# Shaping a minibinder against a phage RuvC-like resolvase

Target, a RuvC-like resolvase from unclassified Caudoviricetes (possibly one domain of it): MNLCQCKCRYLLAIDPGLATGLSMIDLINPDDPVVLWSKELSVEEFWEVSEHYISRNDIHVVIERFIITPETGKLTEAPWSLELIGHVKFLCWKYARVVDLQAPSQKDFASNEKLRAVNFWHVGGEGHANDSLRHAMIWIVEHNRKWTRKLLV

Starting minibinder, 92 residues: FDFDDDNYYYFYDEESGKWYRVSKKKAKKYKKDYKELKKKAKELLKDIAKADDDEEIEKDMDKYDDLKEEMAKKAGLPNVDAFFSLISVILN

The two are predicted to dock like this:
Amino acid sequence: MNLCQCKCRYLLAIDPGLATGLSMIDLINPDDPVVLWSKELSVEEFWEVSEHYISRNDIHVVIERFIITPETGKLTEAPWSLELIGHVKFLCWKYARVVDLQAPSQKDFASNEKLRAVNFWHVGGEGHANDSLRHAMIWIVEHNRKWTRKLLV
Amino acid sequence: FDFDDDNYYYFYDEESGKWYRVSKKKAKKYKKDYKELKKKAKELLKDIAKADDDEEIEKDMDKYDDLKEEMAKKAGLPNVDAFFSLISVILN
Repeated sequence: MNLCQCKCRYLLAIDPGLATGLSMIDLINPDDPVVLWSKELSVEEFWEVSEHYISRNDIHVVIERFIITPETGKLTEAPWSLELIGHVKFLCWKYARVVDLQAPSQKDFASNEKLRAVNFWHVGGEGHANDSLRHAMIWIVEHNRKWTRKLLV
Repeated sequence: FDFDDDNYYYFYDEESGKWYRVSKKKAKKYKKDYKELKKKAKELLKDIAKADDDEEIEKDMDKYDDLKEEMAKKAGLPNVDAFFSLISVILN
């Protein structure tokens, strides 16, 4: 069940890290989601823009989960992805946005072939923008199951 | 749990607020289940291509959801997200 009660027009998908993948999807036609833009941001760039996007009243957020293991407890400093997820969770709490977290392994179901089939493709960079688009694809499939027909290649 | 035991994978599930461990021996089995899930997802896409209406697509997606839930249950995990978290740890 989707816990977001808003009829959100936009989906913001985030692959957090030292270089953060970020993509914005227009959901005005839920049977034909459209990537408005995708980008790869530094930590500072993400700090500068994230509140602008998350404060929107018509946006839903999906972000890659950081999996906590015993090795995480041995770190002398928090990984960038964990800090950025905390930042996103805080903003979503502040603005009452629902944030969905997705395990990294779910990306395996959003192959490059599928991304290209629906024009969810970022040219260039280091793949972080495309990884955010994988999270967007998985989210959209879970919330509009008919869209899976569009992923046929 | 004794987090120093090399025979296990460990991870924290934020939704349930609990730590889980899975033996590396059993993890090999769950990794095979995950690969079968990927194969079945591919097969389901082919079935969706042949579907005459939205009801058939919904049925196919329900089968896929049931398979995911079955794999989580088989692994002794509280939900599908925890299963994918385990797989993420195994594939790391």

The site spans three stretches of the target: a loop from R65 leading into P70, a helical patch from P104 to F109, and the C-terminal region from V141 to L152. Structures and binding effects here are all computed predictions, not measurements. Each candidate changes the baseline, the best design so far, and is compared with it.

## Candidate 1

Problem: What do K38L and S88Y do to the starting binder?

Solution: The candidate is predicted to bind far more weakly and is dropped. In helix 1, L38 meets target F109 as lysine did. In helix 3, Y88 reaches target I67 but forfeits serine's hydrogen bonds to target S105, the likelier cause.

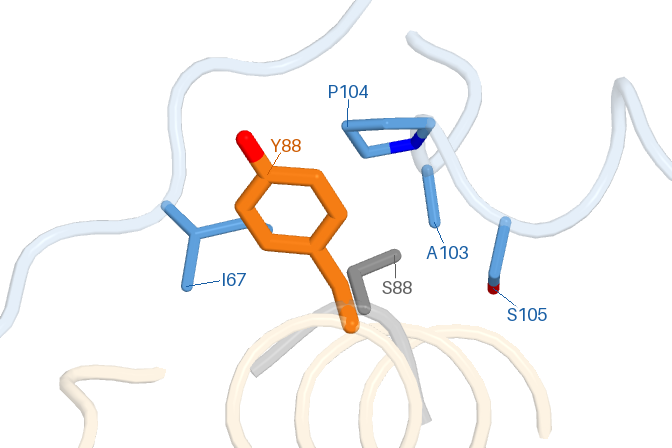
S88Y beside target I67, P104 and S105, with the old side chain gray, the new one orange and target residues blue. The close-ups each come from a single predicted structure, whose polar contacts are dashed; the text goes by what most predictions agree on, which may be fewer bonds.

## Candidate 2

Problem: How do L45I and D52E fare?

Solution: The pair is computed to be favorable and enters the baseline. In helix 1, leucine touched target T148; I45 also reaches target L151 and L152, suggesting a better hydrophobic fit. Loop position 52 has no lasting contact with either side chain.

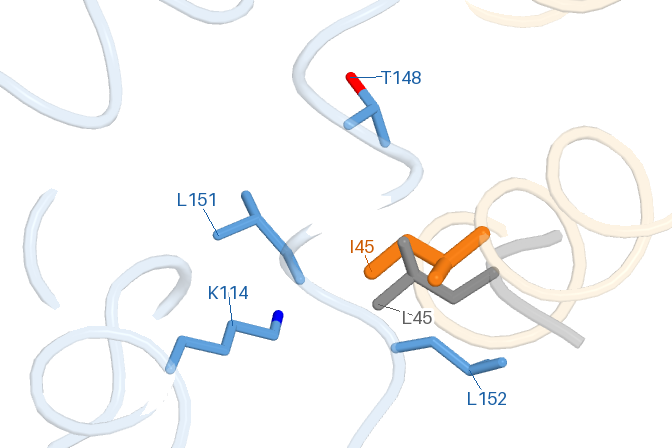
L45I among target K114, T148, L151 and L152.

## Candidate 3

Problem: What follows from M61F with S85D?

Solution: Tighter binding is predicted, and both are kept. Methionine in helix 2 touched target R145; the broader F61 ring also covers target V141 and T148. In helix 3, serine only grazed target R65, whereas D85 forms a salt bridge with it. Either gain could be responsible.

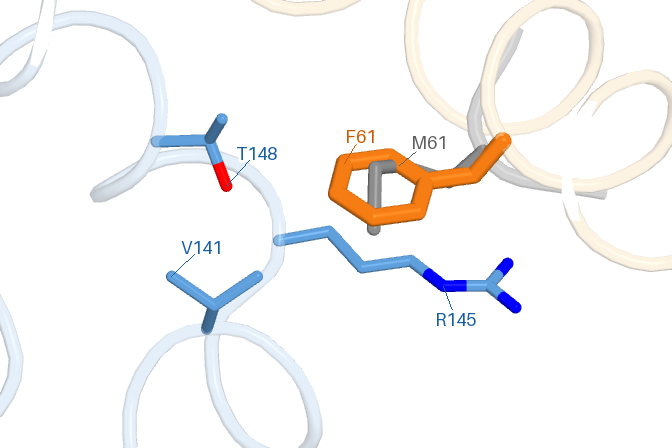
M61F near target V141, R145 and T148.

## Candidate 4

Problem: Where do L37M and D65S lead?

Solution: They are computed to be strongly unfavorable, so the baseline stays. M37 in helix 1 retains contact with target F109, while S65 in helix 2 loses the salt bridge to target R145. That lost charge pair or a poorer methionine fit may be the cause.

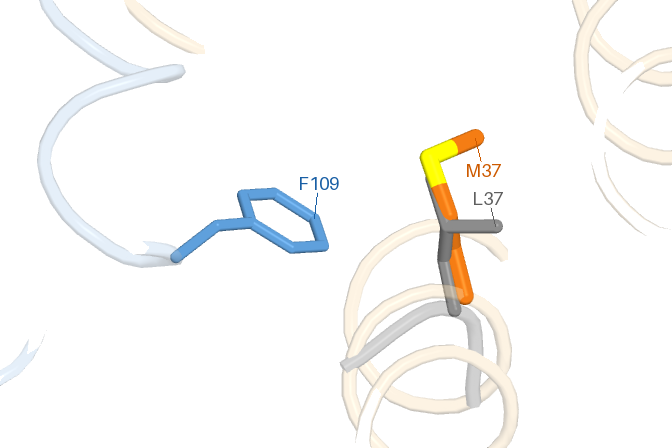
L37M beside target F109.

## Candidate 5

Problem: What is the effect of W19Y, I45V and E58L?

Solution: Predicted binding weakens, and none is kept. Y19 in strand 2 holds target P70 but lets go of I68 and T69. The shorter V45 retains target L152 but not K114 or L151. L58 in helix 2 replaces a salt bridge to target R145 with simple packing. Each loss could contribute.

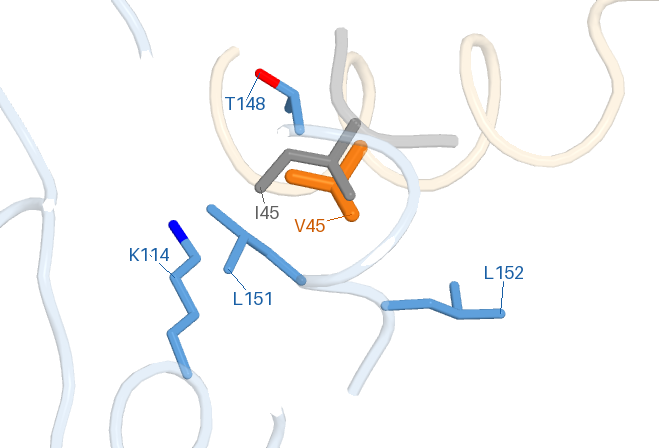
I45V among target K114, T148, L151 and L152.

## Candidate 6

Problem: How does strand 1 respond to F11M and Y12L?

Solution: The candidate is set aside, as it is predicted to bind much more weakly. M11 shifts from target I67 to T69. L12 keeps tyrosine's backbone hydrogen bond and packing with target I68. Removing neighboring aromatic rings may matter, but the contacts explain little.

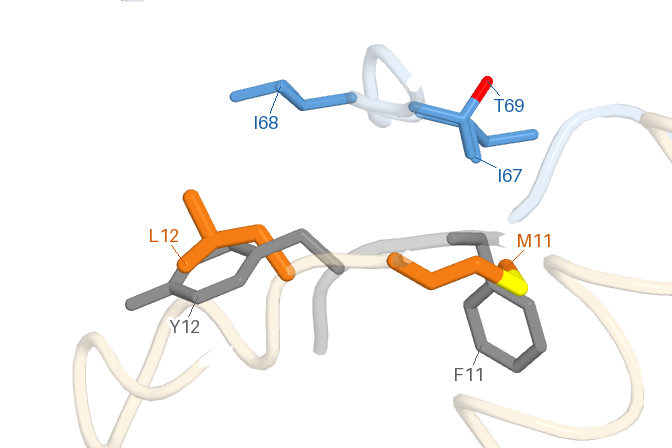
F11M and Y12L along target I67, I68 and T69.

## Candidate 7

Problem: What comes of F3W, I48D and S88A?

Solution: The combination is computed to be unfavorable and is discarded. W3, in a loop, still meets target P70. D48 in helix 1 hydrogen-bonds to target T148 but gives up isoleucine's packing against T148 and R149. A88 lacks the hydroxyl that bonded to target S105. Both losses are plausible causes.

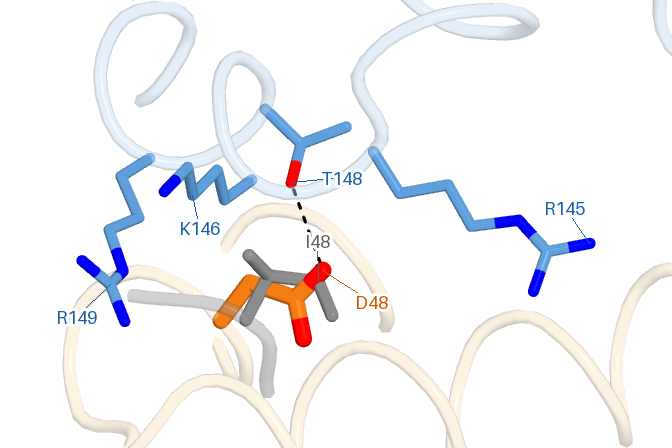
I48D near target R145, K146, T148 and R149.

## Candidate 8

Problem: What happens with D81E and S88Q in helix 3?

Solution: Predicted binding is about level, and the baseline stands. Aspartate hardly reached the target; the longer E81 bonds to its R65, A103 and Q106, though it also nears the like-charged E142. Q88 keeps the hydrogen bond to the backbone of target S105 but loses the one to its side chain. Gains and costs may cancel.

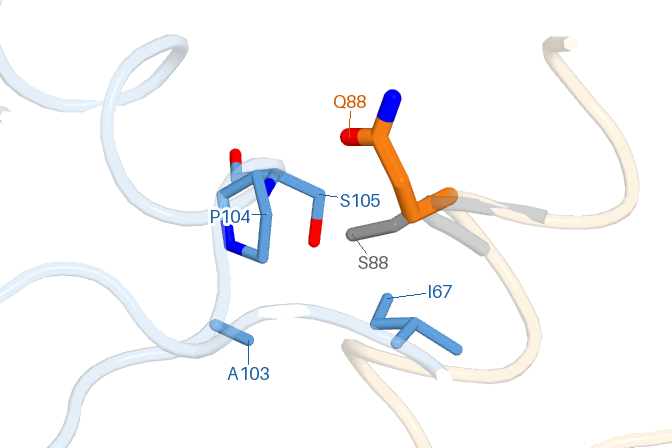
S88Q beside target I67, A103, P104 and S105.

## Candidate 9

Problem: How do F3E, I48V and F61I compare with the baseline?

Solution: Far weaker binding is predicted, so they are dropped. E3 loses target P70, and I61 retreats from target V141 and T148. V48 still touches target T148 and R149, without the backbone hydrogen bond to R149. The missing aromatic surfaces are reasonable suspects.

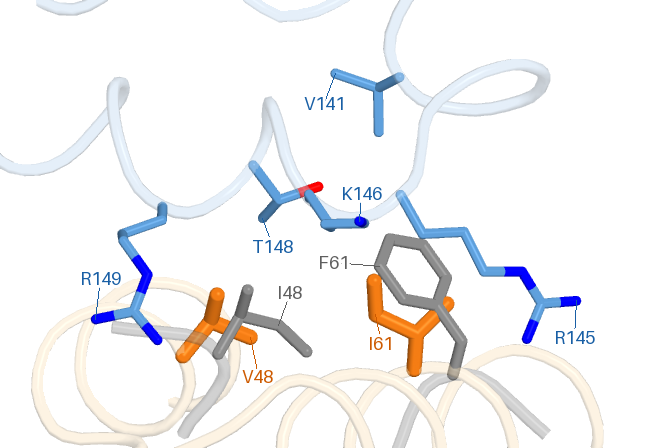
I48V and F61I facing target V141, R145, T148 and R149.

## Candidate 10

Problem: What do D81V, S88L and V89K do to helix 3?

Solution: The trio is computed to be highly unfavorable and is rejected. The complex cannot be modelled reliably, so the new contacts are unknown. Binder D81 and V89 only skimmed the target, but S88 hydrogen-bonded to target S105, which a leucine side chain cannot do.

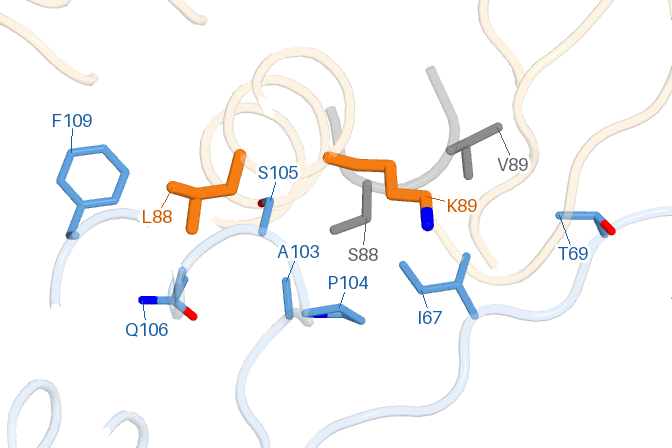
S88L and V89K, overlaid on the baseline's pose, near target I67, T69, P104 and S105.

## Candidate 11

Problem: What about F11M with D65N?

Solution: The computed effect is roughly neutral, and neither is adopted. M11 loosens from target I67, and N65 loses the salt bridge to target R145. Both losses seem tolerable, which shifts suspicion toward Y12L in candidate 6 and toward L37M, or serine specifically, in candidate 4.

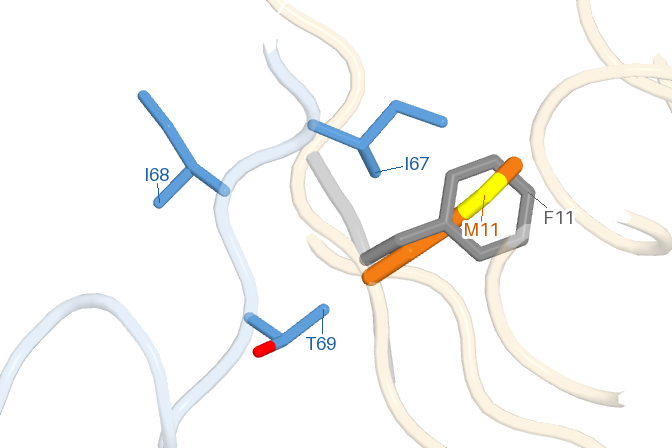
F11M beside target I67, I68 and T69.

## Candidate 12

Problem: How do Y10Q, Y34F and I48V perform?

Solution: The candidate is predicted to bind more tightly and becomes the baseline. Q10 in strand 1 keeps target P70. F34 in helix 1 sheds tyrosine's hydrogen bonds to target S105 and D108 but still nestles against them and F109. V48 retains only its packing with target R149. Elsewhere, binder D4 and K38 gain salt bridges to target K74 and D108, respectively. Losing the hydroxyl may free D108 for lysine, though no change is tested alone.

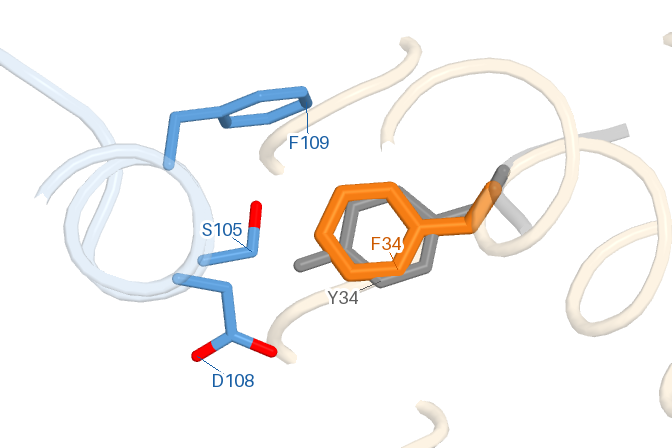
Y34F against target S105, D108 and F109.

## Candidate 13

Problem: What results from A49I, I57L and I87Y?

Solution: Together they are computed to be unfavorable, leaving the baseline in place. I49 in helix 1 adds target L152, and Y87 in helix 3 still touches target S105. L57 in helix 2 keeps target K146 but loses R145, and binder K38 loses its salt bridge to target D108. These losses may outweigh the added packing.

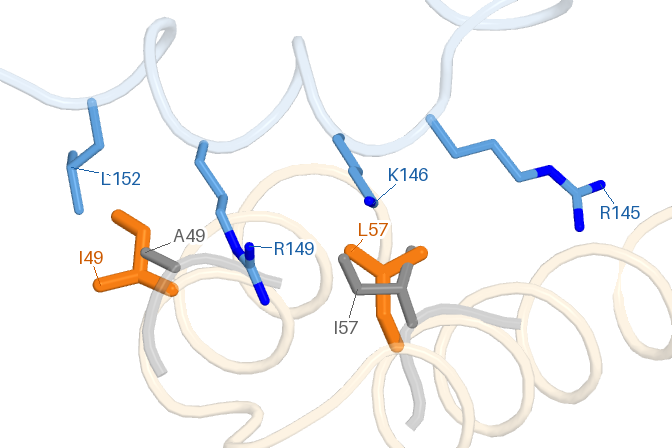
I57L and A49I near target R145, K146, R149 and L152.

## Candidate 14

Problem: What do F3V, K38R and D65N bring?

Solution: Predicted binding scarcely moves, so none carries forward. V3 still touches target P70, suggesting a ring is optional there. R38 rests against target D108 and F109 without lysine's salt bridge, and N65 again gives up the one to target R145. Neither charge pair appears essential.

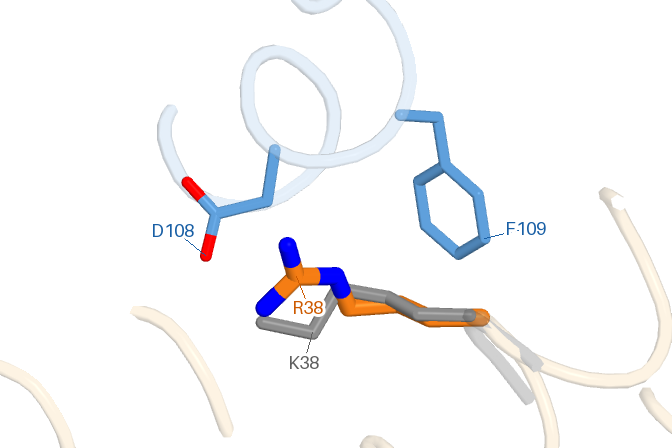
K38R beside target D108 and F109.

## Candidate 15

Problem: How does the binder take I45L and I57Y?

Solution: It is predicted to bind more weakly, and the baseline holds. Restoring leucine at 45 loses target L152, while Y57 adds target R149 to R145 and K146. This fits a preference for isoleucine at 45, although tyrosine's bulk could also be costly.

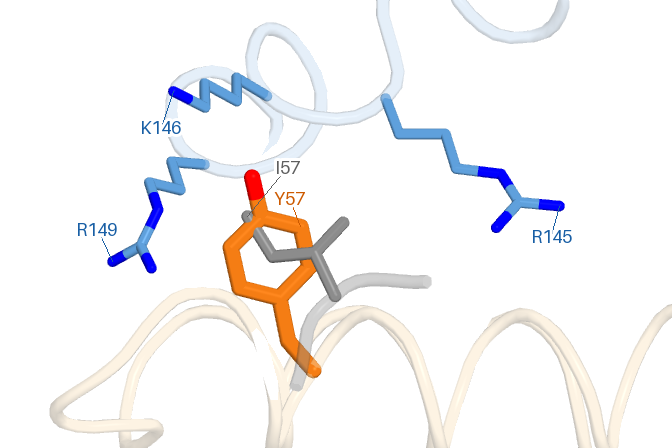
I57Y facing target R145, K146 and R149.

## Candidate 16

Problem: What is the outcome of D85N with I87M?

Solution: Little difference in binding is computed, and the baseline remains. N85 keeps target I67 but loses the salt bridge to target R65, and M87 drifts from target S105. Binder E14 now pairs with target R65, perhaps compensating.

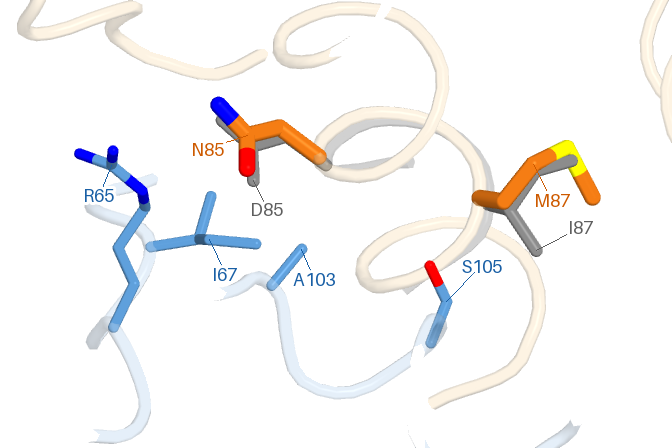
D85N and I87M near target R65, I67, A103 and S105.

## Candidate 17

Problem: How do F61R and D65R play out in helix 2?

Solution: The pair is computed to be strongly unfavorable and is dropped. Binder R61 hydrogen-bonds to the backbone of target V141 but loses the ring's packing against V141 and T148. Binder position 65 loses its salt bridge and all lasting contact. Added positive charge beside target R145 probably compounds the lost packing.

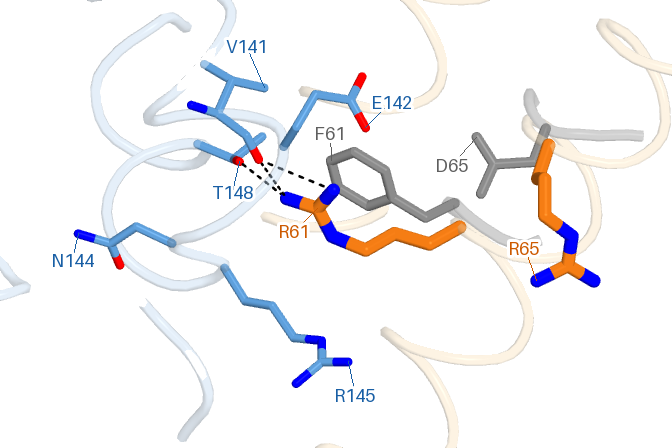
F61R and D65R near target V141, E142, R145 and T148.

## What this target wants

Candidate 12 is the best design overall. It carries Y10Q, Y34F, L45I, I48V, D52E, M61F and S85D, and is predicted to bind far more tightly than the start, with a confidently modelled interface.

Final sequence: FDFDDDNYYQFYDEESGKWYRVSKKKAKKYKKDFKELKKKAKELIKDVAKAEDDEEIEKDFDKYDDLKEEMAKKAGLPNVDAFFDLISVILN

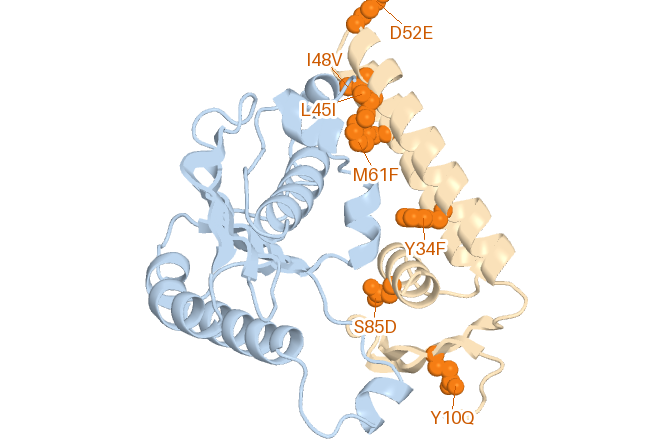
The final complex, with the target pale blue, the binder pale orange and side chains that differ from the start as orange spheres.

Because changes came in groups, individual preferences are inferences. At the target's C-terminal region, the predictions favor well-fitted hydrophobic side chains on the binder: isoleucine at 45 and 57, and phenylalanine at 61. Around target S105 and F109, they favor binder F34 and L37, with a hydrogen-bonding residue such as serine at 88. Along the target's I67–P70 stretch, they favor keeping binder Y12 and W19, with nonpolar contact at position 3.

Acidic binder residues at 58, 65 and 85 complement the target's arginines, though asparagine appears tolerable at 65 and 85. The predictions argue against positive charge facing target R145, acidic replacements at binder positions 3 and 48, shrinking 45 or 61, and side chains at 88 that lose the hydrogen bonding to target S105.